Biochemist: The target is a thioredoxin domain-containing protein from Bacteroidota, with this sequence: MTDSLKQKIATEKGLIAYFYSDRCAPCISLRPKVSQMVGGGFPGMGLVFINSEDHPETTAHFSVFANPAIIVFFEGKEYRRYSKYISINELGGDIERIYTMVFE

The starting design is an 85-residue minibinder: MEAKEIVERLMELSERRAARGKPDPADKEEALRLLEEFRPYISEEDYEFAYELLYDAYDDPDISADQLEAMSNLLDGMYILAERQ

Here is the predicted structure of the unmutated complex.
């Protein structure tokens, strides 16, 4: 997982990495909301889900310490990360500010 | 109290907070008591996260909109877990 995620980060114009676990209450409710927001508003963005229990090495590599966590990459660089108090409106607004510059 | 009923009560308190626009100190004790009753159904990690979030939501009148959204998402997820019981 770590190498394939690093390759996607390097090759895709925009990528969202969503770290979750199956026992994580806020992850369960947030995941479909993130998917809907990205698919509806930012179709050029890649979206990858990483089960942190199945991929502890990847989770550690990206310094993710709690679920859910979201890391947004543009053009191979980390743009922003979110944990604890994740807002769909904030995430969407942050993506929107950069998305048009990268995908136009 | 059944798992689902606990979460429904927490959701009622959250709706009351939203209607008031600020926390009612009496609701903090009730919210934390309900969370303690729900503790067997969630991981220790989720319990710690939920405790901090509920404490702040019912203690801090200046809690951010992001934290309130996080509380709503937490309660939605807890409801889904409760349905699996």
């Amino acid at each position: 997982m770590t190498d394939s995620l690093k390759q996607k980060i390097a090759t895709e114009k925009g990528l969202i990495a969503y770290f979750y676990s199956d026992r994580c209450a806020p992850c369960i409710s947030l995941r479909p909301k993130v998917s809907q927001m990205v698919g509806g508003g930012f179709p050029g963005m890649g979206l990858v889900f990483i089960n942190s229990e199945d991929h502890p090495e990847t989770t550690a590599h990206f310094s993710v310490f709690a679920n859910p966590a979201i890391i947004v990459f543009f053009e191979g660089k980390e743009y922003r990360r979110y944990s604890k108090y994740i807002s769909i409106n904030e995430l969407g607004g942050d993506i929107e500010r950069i998305y048009t510059m990268v995908f136009e | 109290m059944e798992a689902k009923e606990i979460v429904e009560r927490l959701m009622e308190l959250s709706e009351r907070r939203a209607a008031r626009g600020k926390p009612d100190p009496a609701d903090k004790e009730e919210a934390l008591r309900l969370l303690e009753e729900f503790r067997p159904y969630i991981s220790e990690e989720d319990y710690e996260f939920a405790y901090e979030l509920l404490y702040d939501a019912y203690d801090d009148p200046d809690i951010s909109a992001d934290q309130l959204e996080a509380m709503s998402n937490l309660l939605d997820g807890m409801y889904i877990l409760a349905e699996r019981q």

Where does it sit?

Structural biologist: Its third and fourth helices cover a mostly helical stretch of the target, Cys24 to Lys33, and a loop running from Lys84 into the helix at Ile88. All structures and binding changes here are computed predictions, not laboratory measurements.

Biochemist: In the first round, does N73D+D76E+G77A strengthen binding?

Structural biologist: No, predicted binding gets weaker, so the start remains the working design. Binder Asn73 hydrogen-bonds to target Ser29 and Lys33, binder Asp76 forms a salt bridge with that lysine, and binder Gly77 grazes target Ala25 and Ser29. The variant cannot be placed reliably, and no single mutation can be blamed.

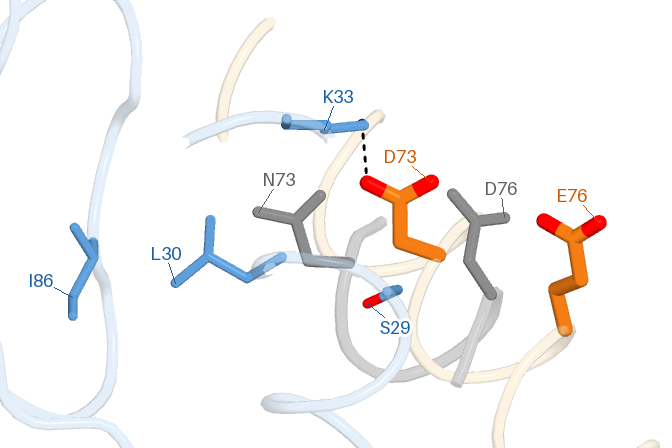
N73D and D76E near target Ser29 and Lys33, with old side chains gray, new ones orange and target residues blue. Throughout, dashed lines are the polar contacts of just the one model drawn; a bond that most other predictions lack is treated as absent in the text.

Biochemist: Does L74H+I80T+L81I tighten or loosen the modelled complex?

Structural biologist: It tightens the modelled complex and becomes the working design. Binder His74 rests against target Pro26, which leucine only brushed. Binder Thr80 and Ile81 keep the packing on target Ile28, and binder Glu45 gains a hydrogen bond to the backbone of target Asn67. A closer fit against the proline ring may help, but the mutations share the credit.

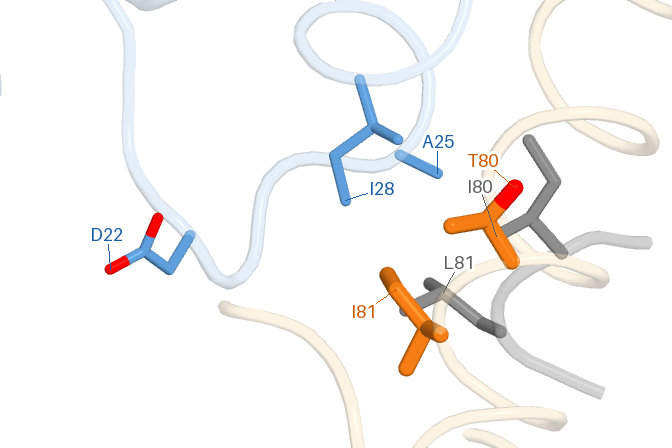
L81I and I80T beside target Asp22, Ala25 and Ile28.

Biochemist: True or false: L53I+G77N binds less tightly than the working design.

Structural biologist: True, far less tightly in the prediction. Binder Leu53 lightly touches target Tyr85, and binder Gly77 lies against target Ala25, Ile28 and Ser29. Asparagine may crowd that spot, though the variant has no dependable placement to confirm it.

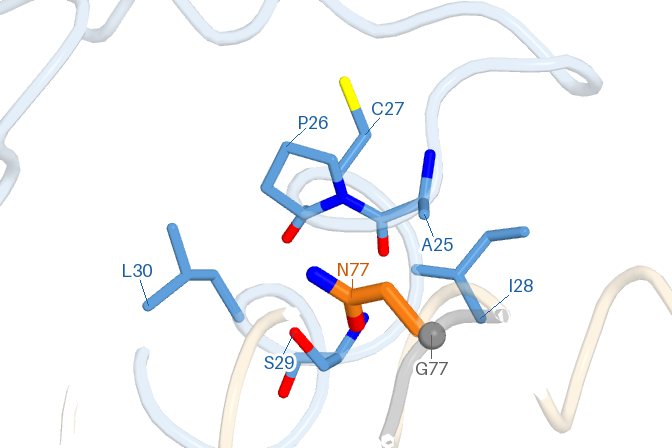
G77N laid onto the earlier design's pose, by target Ala25, Ile28 and Ser29.

Biochemist: With E45D+D46F+E52S, would the complex be more or less stable?

Structural biologist: Much less stable, as modelled, with no settled arrangement. Binder Glu45 and Asp46 hydrogen-bond to the target backbone at Asn67 and Ala25, while binder Glu52 engages target Lys84 and Tyr85. The shorter side chains may fall out of reach, and a phenyl ring cannot replace aspartate's hydrogen bond.

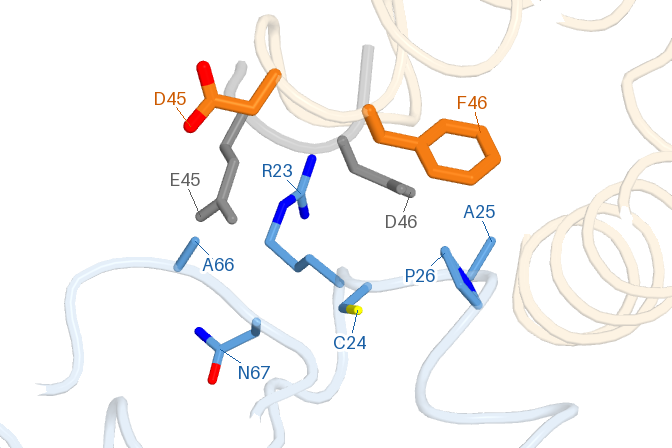
D46F and E45D near target Cys24, Ala25 and Asn67.

Biochemist: Should H74W be considered a downgrade?

Structural biologist: Yes, a large predicted downgrade. Binder His74 sits on target Pro26, whereas with tryptophan the binder's position becomes uncertain. The double ring is probably too bulky for that space.

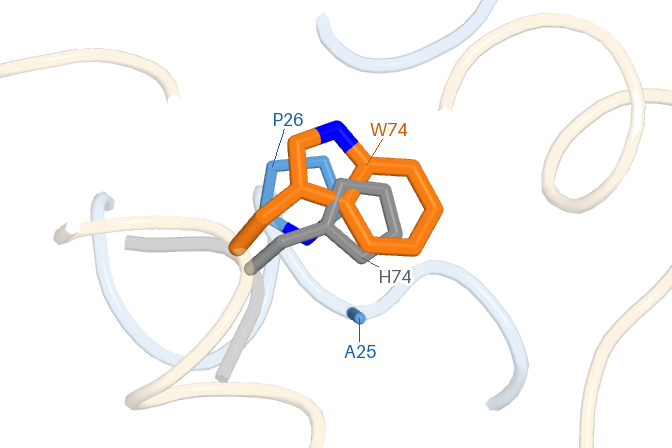
H74W beside target Ala25 and Pro26.

Biochemist: Does R39W+R84F still hold onto the target as well as before?

Structural biologist: No, it is expected to hold on less well. Binder Arg39 has no lasting target contact, and binder Arg84 only skims target Asp22 and Ile28. The aromatic variant docks unconvincingly, which such sparse contacts do not explain.

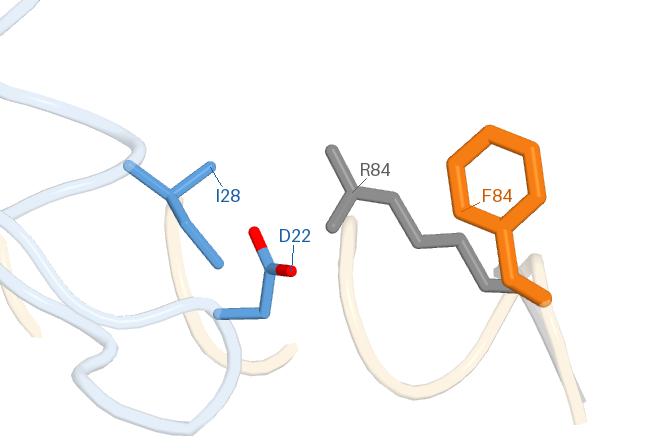
R84F near target Asp22 and Ile28.

Biochemist: Does Q67N+N73M+M78F strengthen binding?

Structural biologist: No, computed binding is far weaker, with no clear binding mode. Binder Gln67 and Met78 hardly reach the target, but binder Asn73 meets target Ser29, Leu30 and Lys33. Methionine cannot keep the amide's hydrogen bond to the lysine, one possible cause among the three changes.

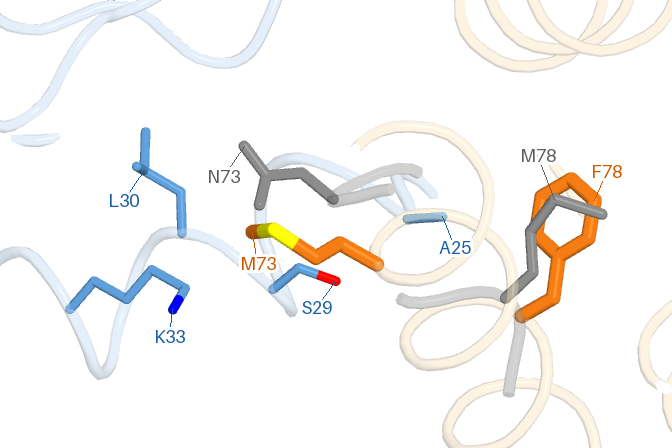
N73M and M78F with target Ala25, Ser29, Leu30 and Lys33.

Biochemist: Does M78L alone tighten or loosen the complex?

Structural biologist: It loosens the modelled complex greatly, leaving its geometry unresolved. Binder Met78 only grazes target Ala25, too little to explain this. Perhaps its flexible, unbranched chain helps seat the fourth helix in a way that leucine cannot.

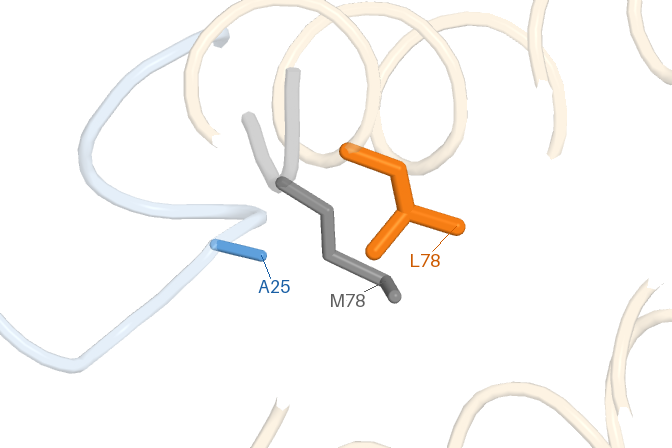
M78L beside target Ala25.

Biochemist: True or false: F49M binds less tightly than the working design.

Structural biologist: False; it is predicted to bind more tightly, and is carried forward. Binder Met49 lies against target Lys84 and Tyr85, as phenylalanine did. Binder Asp66 gains a hydrogen bond to target Ser87, and binder Glu69 gains packing against target Ile88. Meanwhile, binder Glu45 loses its bond to target Asn67, and binder Glu52 its salt bridge to target Lys84. The more pliable methionine may let the binder settle toward target Ser87.

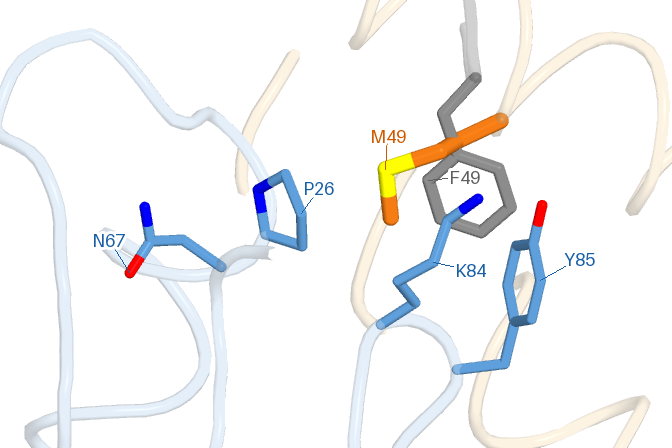
F49M among target Pro26, Asn67, Lys84 and Tyr85.

Biochemist: If E69T went in, would the complex be more or less stable?

Structural biologist: Far less stable, by prediction. Binder Glu69 hydrogen-bonds to target Ser87 and the backbone of Ile88 and Asn89, at the start of a helix, where exposed amides suit a carboxylate. Threonine gives no trustworthy placement, presumably because it lacks both the reach and the charge.

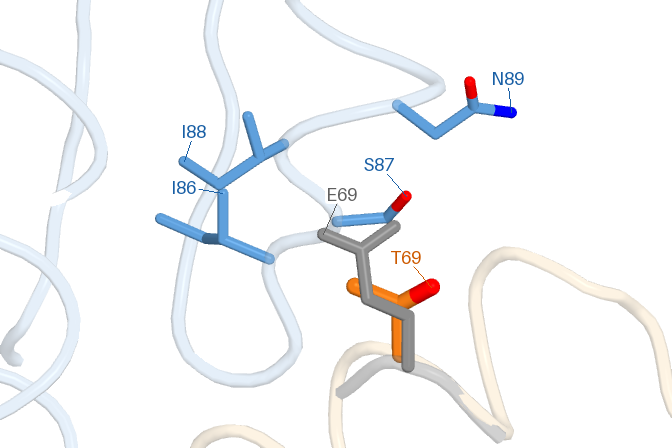
E69T laid onto the earlier design's pose, by target Ser87, Ile88 and Asn89.

Biochemist: Is D76E by itself a downgrade?

Structural biologist: No, a predicted upgrade, and it joins the working design. Binder Glu76 keeps aspartate's salt bridge to target Lys33, and the extra methylene may ease its geometry. This suggests that the first round's loss involved N73D or G77A, although the surrounding sequence has changed since.

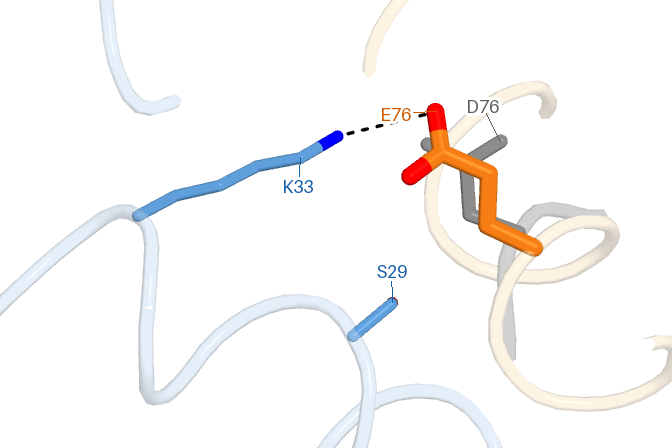
D76E with target Ser29 and Lys33.

Biochemist: Does M49F+G77S hold on as well as before?

Structural biologist: No, its modelled hold is far poorer, and its position is doubtful. Binder Met49, against target Lys84 and Tyr85, reverts to a residue that earlier allowed a defined complex. Suspicion therefore also falls on replacing binder Gly77, close to target Ala25 and Ser29, though that mutation is not isolated.

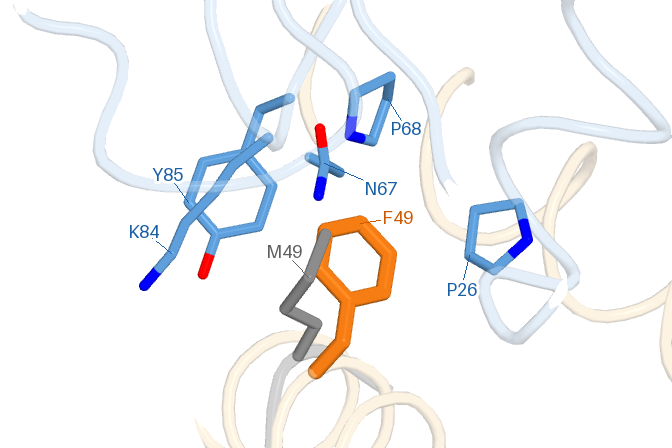
M49F near target Pro26, Lys84 and Tyr85.

Biochemist: Does Q67K strengthen binding?

Structural biologist: No, predicted binding weakens. Neither glutamine nor lysine at binder position 67 touches the target consistently, so the contacts offer no explanation.

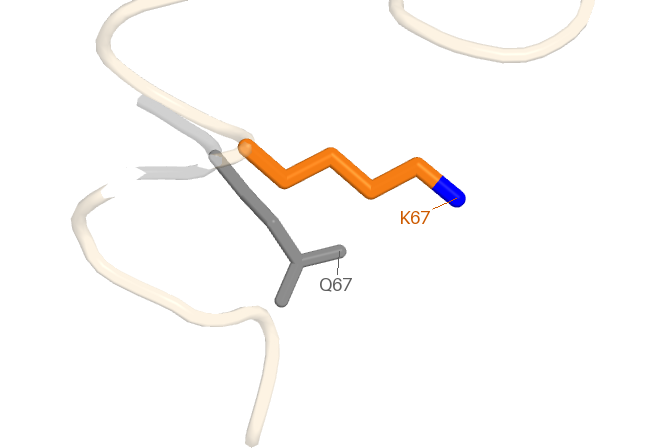
Q67K, with no target residue close enough to be drawn.

Biochemist: Does E52F tighten or loosen the complex?

Structural biologist: It loosens the computed complex sharply. Binder Glu52 hydrogen-bonds to target Tyr85 and leans against it, while phenylalanine finds no regular partner. Binder Glu69 also loses its bond to the backbone of target Asn89. This side of the tyrosine seems to prefer a polar neighbor.

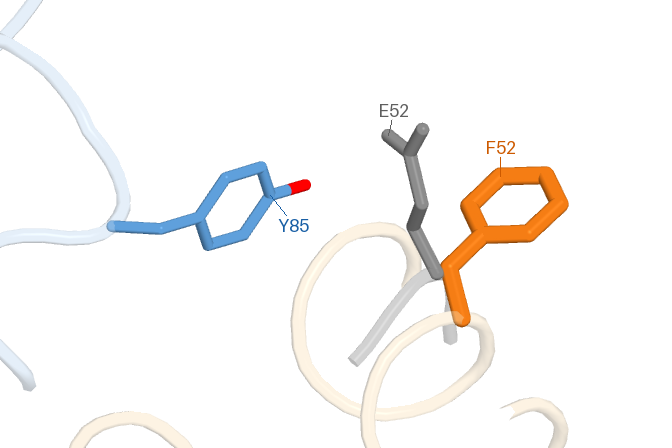
E52F beside target Tyr85.

Biochemist: True or false: E76V binds less tightly than the working design.

Structural biologist: True, and the predicted loss is large. Binder Glu76 pairs with target Lys33, and the valine variant has no reliable fit. Valine is short and uncharged, so losing the salt bridge is the likely cause.

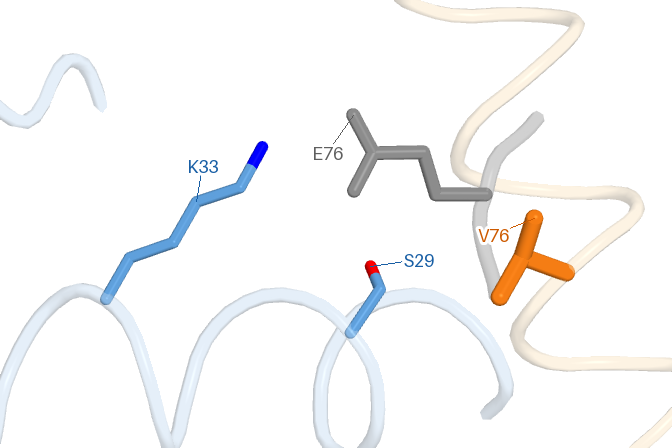
E76V near target Ser29 and Lys33.

Biochemist: With K22R, would the complex be more or less stable?

Structural biologist: About equally stable in the model, and the mutation is not kept. Binder position 22 lies in a loop, where neither lysine nor arginine makes a persistent target contact.

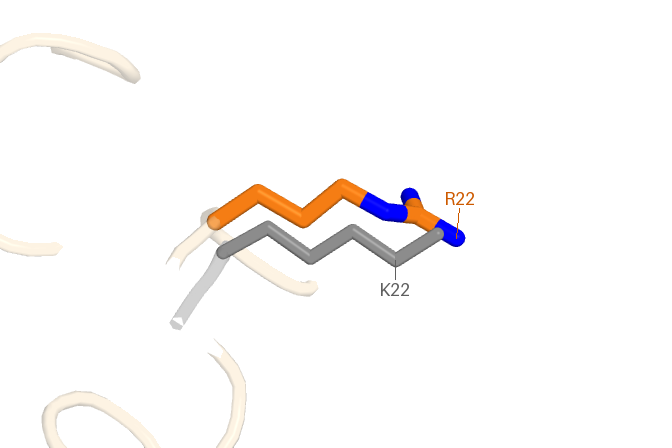
K22R, with no target residue near enough to show.

Biochemist: Should S43T+D59T count as a downgrade?

Structural biologist: No, it is a predicted upgrade, and both mutations are kept. In a binder loop, Thr43 nestles against target Arg23, which serine scarcely reached. Binder position 59, in the third helix, has no steady partner on the target before or after. The added methyl at 43 is a plausible cause, but neither mutation appears alone.

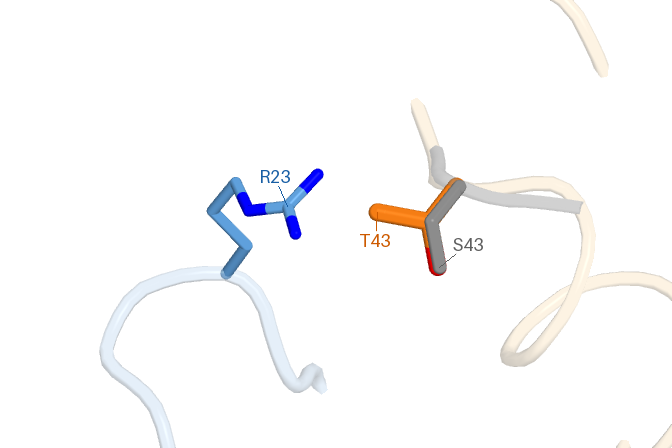
S43T beside target Arg23.

Biochemist: Which design comes out best overall?

Structural biologist: The one carrying S43T+F49M+D59T+L74H+D76E+I80T+L81I. It is predicted to bind far better than the start, with a confidently modelled interface. Its sequence is: MEAKEIVERLMELSERRAARGKPDPADKEEALRLLEEFRPYITEEDYEMAYELLYDAYTDPDISADQLEAMSNHLEGMYTIAERQ

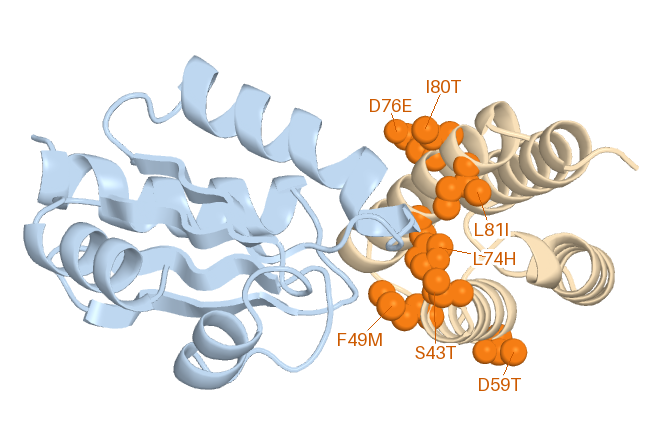
The whole final complex, with the target pale blue, the binder pale orange and side chains that differ from the start as orange spheres.

Biochemist: So what does this target want from a binder?

Structural biologist: The predictions favor well-placed acidic side chains around a patch of moderately sized packing residues. Single mutations make the clearest case for three binder glutamates: Glu69 at target Ser87, Ile88 and Asn89, Glu76 at target Lys33, and Glu52 at target Tyr85. Further hydrogen bonds run from binder Asp46 to the backbone of target Ala25, from binder Asp66 to target Ser87, and from binder Asn73 to target Ser29 and Lys33, though their individual worth is less certain.

For packing, the predictions prefer methionine over phenylalanine at binder position 49, against target Lys84 and Tyr85, and histidine over tryptophan at 74, against target Pro26. Binder Leu53 and Ala70 also cover the tyrosine. Binder Thr80 and Ile81 meet target Ile28, and binder Thr43 meets target Arg23, with support only from combined mutations.

They disfavor large aromatics at binder positions 52 and 74, and short, uncharged replacements at 69 and 76. They also favor leaving binder Gln67, Gly77 and Met78 alone, although the glycine is only ever changed alongside other residues. A position that hardly touches the target can still matter to predicted binding.